Substitutions in an antibody against a ciliate autophagy protein

The target is an autophagy-related protein from Euplotes harpa, possibly just one domain of it.

Target sequence: MDYKDKPFEKRKNDCQKIRKKHPHKLPVIVTKEKSSKYKILEKEKYMIPDDITVGQFQAIIRKRLELAPEYSLFFFINGRIMPKQDSLLQDVFERNKNDDGFLYIEYSEERDKGSN

The binder is an antibody Fv, starting from: VH: EVQLQQSGPELVQPGASVKISCKTSGYTFTDYYVHWVKQSHGKSLEWIGGINPKNGGTSYKQSFKDKATLTVDKSSSTAYMELNSLTSEDSAVYYCATLSDKYWGQGTLVTVSA VL: DILLTQSPAILSVSPGERVSFSCRASQSISFSLHWFQQRINGSPRLLIEYTKILQSGIPSRFSGSGSGTDFTLTINSVESEDIADYYCQQGNVDTWTFGSGTKLEIK

The site comprises helical residues from Gln56 to Arg64, Pro49 on a strand, and loops at Lys39–Glu42, Asp51–Ile52 and Glu66–Ala68. Binder residues carry H: (heavy) or L: (light), numbered sequentially along each chain; unprefixed residues are the target's. All structures and binding effects here are computed, not observed.

1. Q: H:Leu99 in CDR-H3 rests against Glu42, and L:Ile53 in CDR-L2 against Pro49 and Ile60. Is H:Leu99→Phe/L:Ile53→Leu predicted to be better, worse or tied with the start? A: Tied, so the start stays. Phenylalanine only grazes Glu42, leucine keeps just Ile60, and H:Tyr32 loses its hydrogen bond to Glu42's backbone. These contacts seem dispensable.

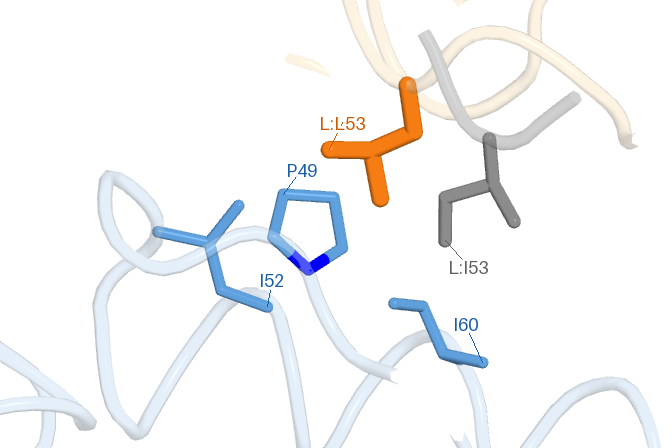
L:Ile53→Leu near Pro49, Ile52 and Ile60, with the old side chain gray, the new orange and target residues blue. Only one of the repeated predictions is pictured each time, with dashes for its possible hydrogen bonds; the text goes by what most predictions agree on, which may be fewer bonds.

2. Q: L:Lys52 in CDR-L2 forms a salt bridge with Asp51. Is L:Lys52→Ala neutral for predicted binding? A: No, it is highly detrimental. No reliable complex emerges, suggesting that this charge pair anchors the binder.

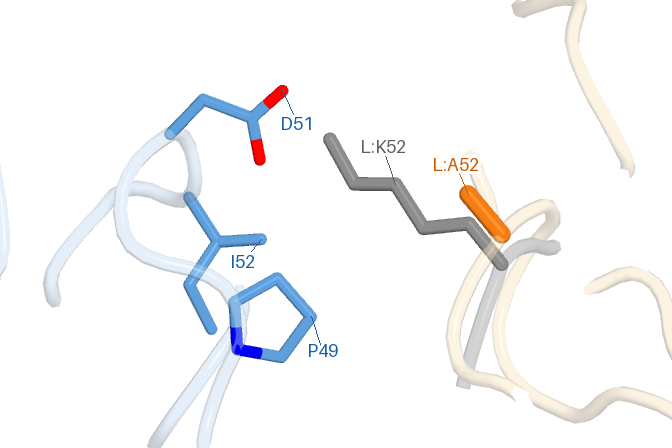
L:Lys52→Ala, overlaid on the earlier pose, near Pro49, Asp51 and Ile52.

3. Q: H:Ser100 in CDR-H3 hydrogen-bonds to Lys63, and L:Phe31 in CDR-L1 touches Gln56. With H:Ser100→Leu/L:Phe31→Gly, would predicted binding be poorer? A: Yes, far poorer, and the placement is uncertain. Crowding near Lys63 or lost packing on Gln56 could be responsible.

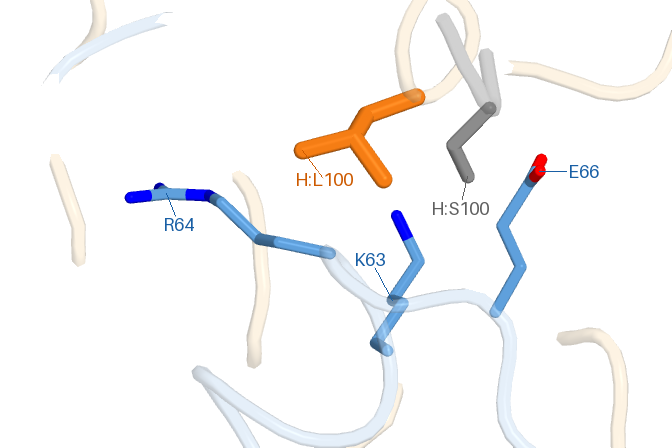
H:Ser100→Leu, overlaid on the earlier pose, near Lys63, Arg64 and Glu66.

4. Q: L:Tyr50 in CDR-L2 lies against Ala59, Ile60 and Lys63, hydrogen-bonding to Ala59's backbone. Is the L:Tyr50→Leu mutant a poorer predicted binder? A: No, a better one, and it becomes the best design so far. Leucine keeps all three neighbours without the hydrogen bond. This patch, including lysine's hydrocarbon stem, probably favors a nonpolar partner.

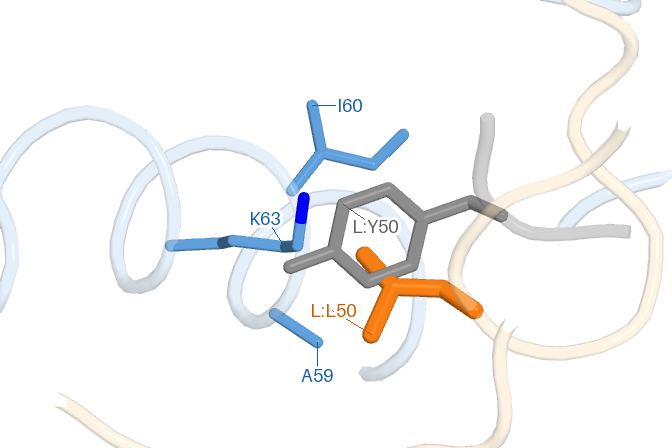
L:Tyr50→Leu beside Ala59, Ile60 and Lys63.

5. Q: H:Asp31 in CDR-H1 hydrogen-bonds through its backbone to Lys39, and H:Ser100 now rests on Lys63. Does H:Asp31→Ile/H:Ser100→His enhance predicted affinity? A: No, it is greatly diminished, with no dependable pose. Histidine may be too bulky here, though isoleucine could equally be responsible.

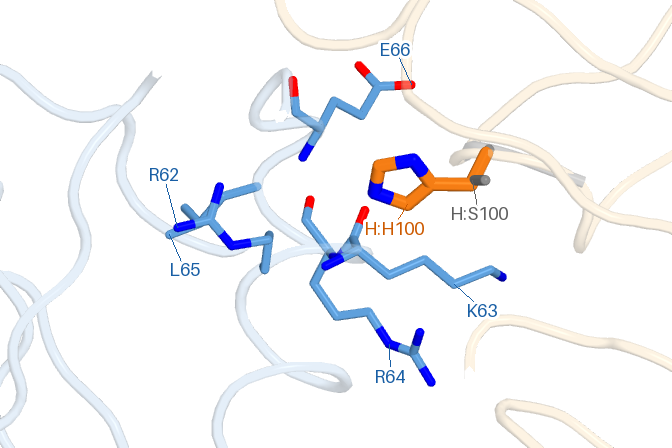
H:Ser100→His, overlaid on the earlier pose, near Arg62 through Glu66.

6. Q: H:Ser100 touches Lys63, and neighbouring H:Asp101 forms a salt bridge with it. Is H:Ser100→Thr/H:Asp101→Leu predicted to be better, worse or tied? A: Much worse, and the binder cannot be placed with confidence. Removing a countercharge from Lys63 is a plausible cause, but threonine's share is unknown.

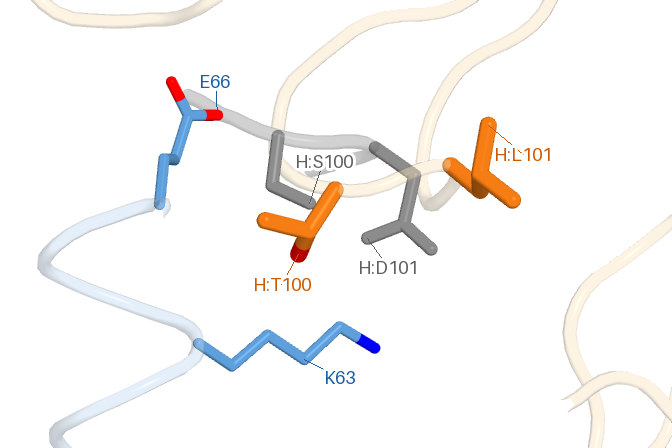
H:Ser100→Thr/H:Asp101→Leu near Lys63 and Glu66.

7. Q: In the best design so far, H:Leu99 makes no consistent target contact. Is H:Leu99→Gly neutral for predicted binding? A: No, it is severely detrimental. Glycine merely brushes Glu66, and the contacts do not explain the drop. Perhaps a side chain here holds CDR-H3 in shape.

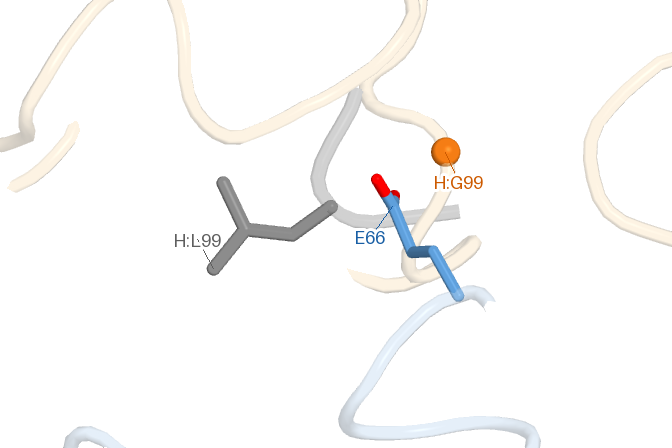
H:Leu99→Gly near Glu66, with the old binder overlaid on the new pose.

8. Q: L:Lys52 now touches Ile52 and holds Asp51 by both a salt bridge and a hydrogen bond to its backbone. With L:Lys52→Asp, would predicted binding be poorer? A: Yes, far poorer, with no trustworthy pose. Repulsion from Asp51 is plausible, but alanine also fared badly, so losing lysine probably suffices.

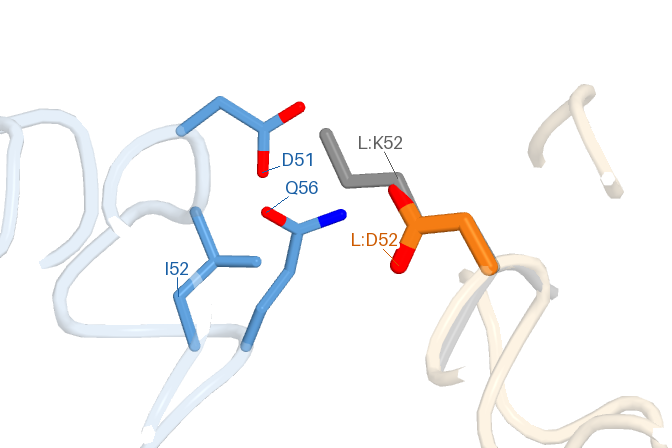
L:Lys52→Asp, overlaid on the earlier pose, near Asp51, Ile52 and Gln56.

9. Q: H:Tyr32 in CDR-H1 contacts Lys39 and Glu66, while L:Lys52 holds Asp51. Is the H:Tyr32→Asp/L:Lys52→Tyr mutant a poorer predicted binder? A: Yes, by a wide margin, again without a reliable complex. The missing lysine could account for this, although an acid near Glu66 may contribute.

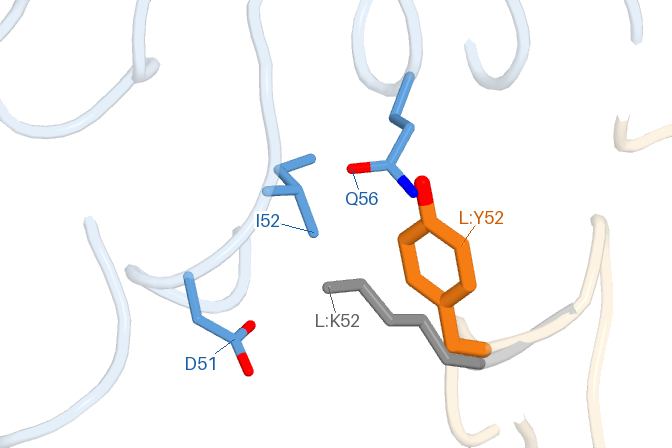
L:Lys52→Tyr, overlaid on the earlier pose, near Asp51, Ile52 and Gln56.

10. Q: H:Tyr32 touches Lys39 and Glu66; H:Tyr33 lies against Glu66 and hydrogen-bonds to it through the backbone. Does H:Tyr32→Thr/H:Tyr33→Leu enhance predicted affinity? A: Yes, and both substitutions carry forward. Threonine hydrogen-bonds to Glu66, while leucine preserves its predecessor's contacts. The added bond may help, but neither substitution is tested alone.

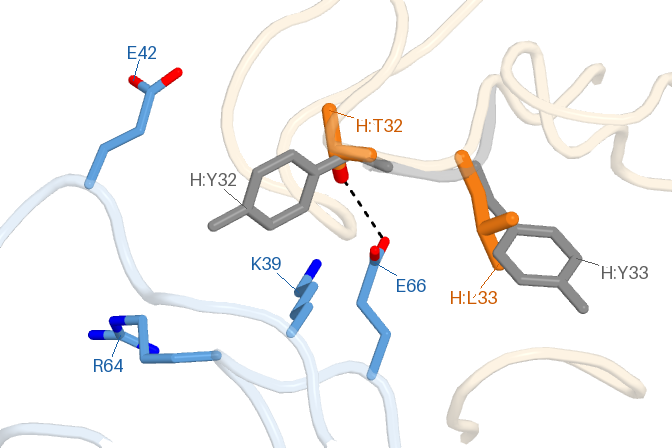
H:Tyr32→Thr/H:Tyr33→Leu near Lys39, Glu42, Arg64 and Glu66.

11. Q: H:Thr32 bonds to Glu66, and L:Leu50 covers Ala59, Ile60 and Lys63. Is H:Thr32→Tyr/L:Leu50→Phe predicted to be better, worse or tied? A: Better, making this the best design so far. Tyrosine contacts Lys39, Glu42 and Glu66 and bonds to Glu42's backbone; phenylalanine keeps leucine's partners. H:Leu99 regains Glu42, while L:Lys52 loses its bond to Asp51's backbone. Either ring may improve packing. Since tyrosine returns, the previous gain may owe more to H:Leu33.

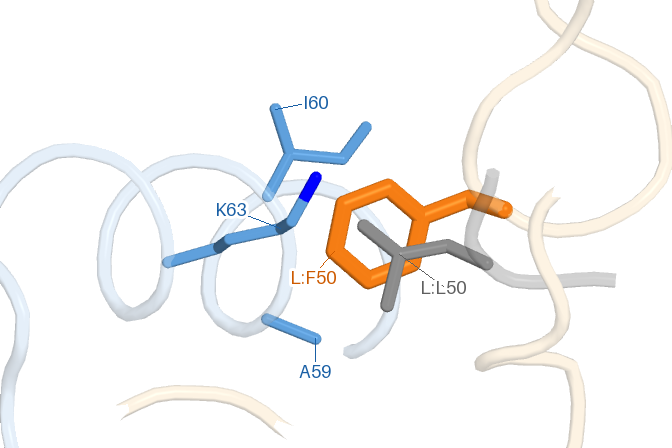
L:Leu50→Phe beside Ala59, Ile60 and Lys63.

12. Q: L:Phe31 now touches Gln56 and Ala59. Is L:Phe31→Ile neutral for predicted binding? A: Yes, about neutral, and it is not kept. Isoleucine retains only Gln56, so the ring and its Ala59 contact seem optional.

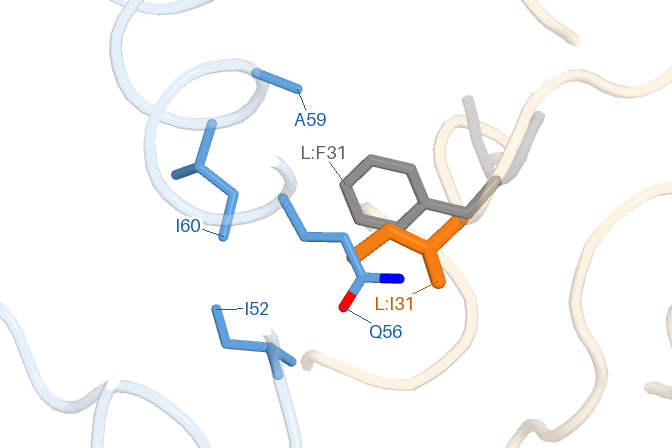
L:Phe31→Ile near Ile52, Gln56, Ala59 and Ile60.

13. Q: H:Leu99 sits against Glu42. With H:Leu99→Thr, would predicted binding be poorer? A: Yes, poorer. Threonine hydrogen-bonds to Glu66 instead, which apparently does not compensate. As with glycine, a smaller residue may support the loop less well.

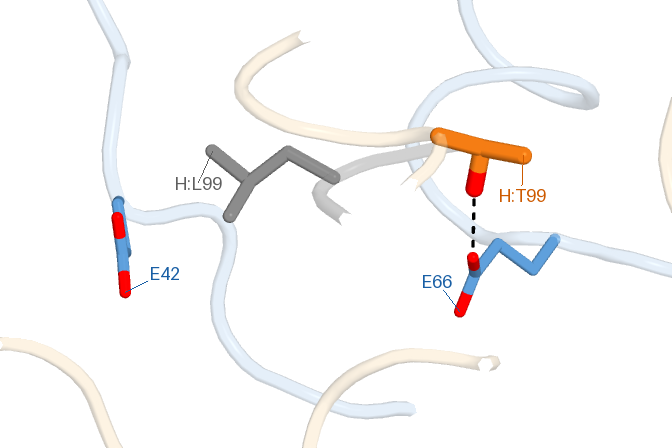
H:Leu99→Thr near Glu42 and Glu66.

14. Q: L:Val93 in CDR-L3 touches Glu66 and Ala68. Is the L:Val93→Pro mutant a poorer predicted binder? A: No, an equivalent one, so valine stays. Proline adds Leu67, while L:Asn92 trades Lys63 for Pro69. This edge seems to accept either compact nonpolar residue.

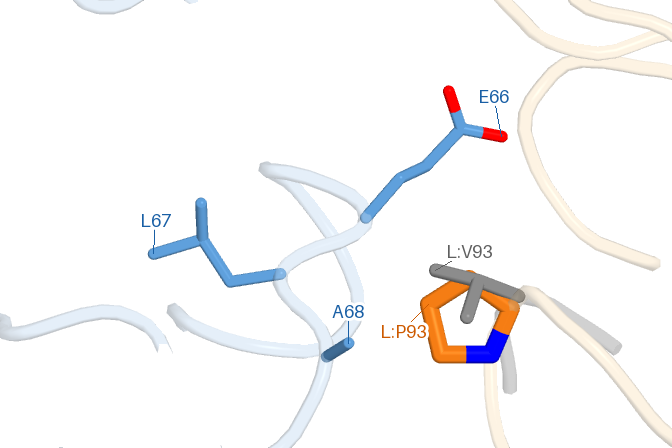
L:Val93→Pro beside Glu66, Leu67 and Ala68.

15. Q: H:Leu99 still contacts Glu42. Does H:Leu99→Arg enhance predicted affinity? A: No, it is comparable, and leucine remains. Arginine keeps the contact and adds a salt bridge, but H:Tyr32 stops packing against Glu42. The gain and loss may cancel, with arginine's long stem supplying leucine's bulk.

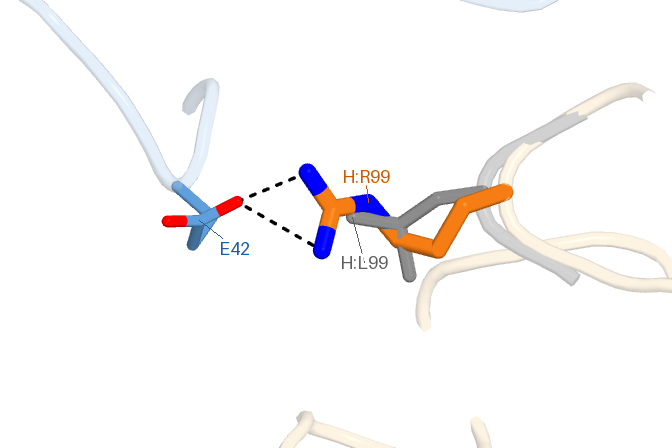
H:Leu99→Arg beside Glu42.

16. Q: H:Tyr32 spans Lys39, Glu42 and Glu66, and H:Leu33 packs and bonds with Glu66. Is H:Tyr32→Leu/H:Leu33→Tyr predicted to be better, worse or tied? A: Tied, and not adopted. Leucine only skims Lys39 and Glu66, while tyrosine keeps the Glu66 contacts. H:Leu99 leaves Glu42, L:Asn92 shifts from Lys63 to Pro69, and H:Asp31 and L:Asp94 approach the like-charged Glu42 and Glu70, respectively. The contacts do not explain the tie, but neither original side chain looks essential.

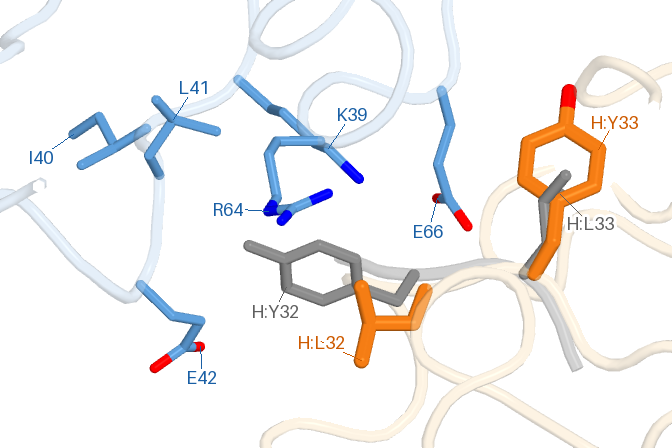
H:Tyr32→Leu/H:Leu33→Tyr near Lys39 through Glu42, Arg64 and Glu66.

17. Q: H:Asp31 hydrogen-bonds through its backbone to Lys39. Is H:Asp31→Asn neutral for predicted binding? A: Yes, neutral, and aspartate stays. The backbone bond survives, suggesting that the negative charge is unnecessary.

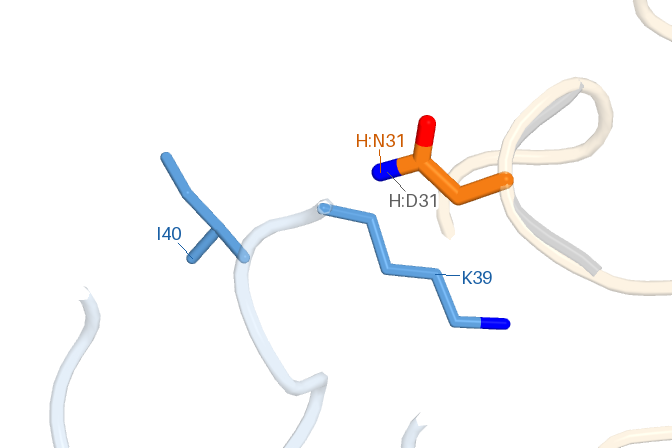
H:Asp31→Asn near Lys39 and Ile40.

18. Q: H:Tyr32 contacts Lys39, Glu42 and Glu66, and H:Leu99 touches Glu42. With H:Tyr32→Glu/H:Leu99→Tyr, would predicted binding be poorer? A: Yes, poorer. Glutamate lies near Glu66, and H:Asp31 near Glu42. The new tyrosine meets Lys63 and Glu66, while H:Ser100, L:His34 and L:Asn92 all lose Lys63. Charge repulsion and disturbed packing could both contribute.

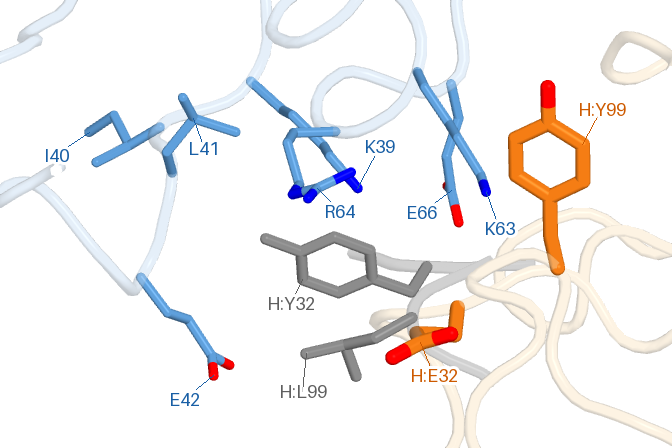
H:Tyr32→Glu/H:Leu99→Tyr near Lys39 through Glu42, Lys63, Arg64 and Glu66.

The best design overall is mutant 11, which differs from the start by H:Tyr33→Leu/L:Tyr50→Phe. It is predicted to bind far better than the start, with a confidently modelled interface.

Final sequence: VH: EVQLQQSGPELVQPGASVKISCKTSGYTFTDYLVHWVKQSHGKSLEWIGGINPKNGGTSYKQSFKDKATLTVDKSSSTAYMELNSLTSEDSAVYYCATLSDKYWGQGTLVTVSA VL: DILLTQSPAILSVSPGERVSFSCRASQSISFSLHWFQQRINGSPRLLIEFTKILQSGIPSRFSGSGSGTDFTLTINSVESEDIADYYCQQGNVDTWTFGSGTKLEIK

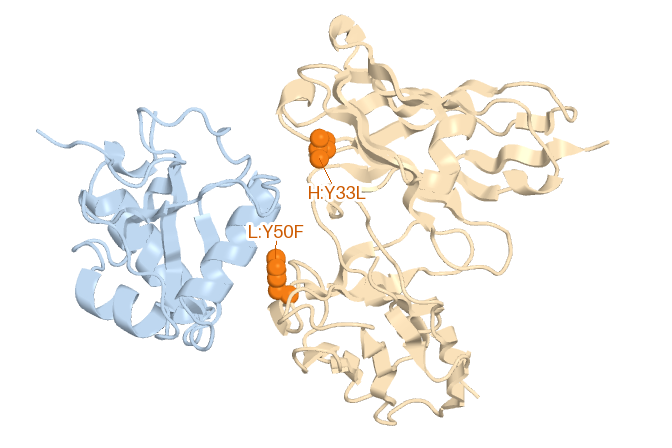
The final complex, with the target pale blue, the binder pale orange and side chains that differ from the start as orange spheres.

What does this target want? The predictions favor lysine at L:52 opposite Asp51, and a nonpolar leucine or phenylalanine at L:50 over Ala59, Ile60 and Lys63. They favor keeping the arrangement around Lys63: salt bridges from H:Asp101 and framework L:Glu49, which also reaches Arg64, and a small H:Ser100. That advice is less certain, since H:100 and H:101 change only in paired substitutions and L:49 never changes.

H:99 appears to need a substantial side chain, such as leucine or arginine. H:Tyr32 and H:Leu33 suit the surface around Lys39, Glu42 and Glu66, though alternatives fit, while H:31, L:31, L:53 and L:93 tolerate the conservative changes tried. The predictions argue against replacing L:Lys52, shrinking H:99 and, more tentatively, enlarging H:100 or placing an acid at H:32.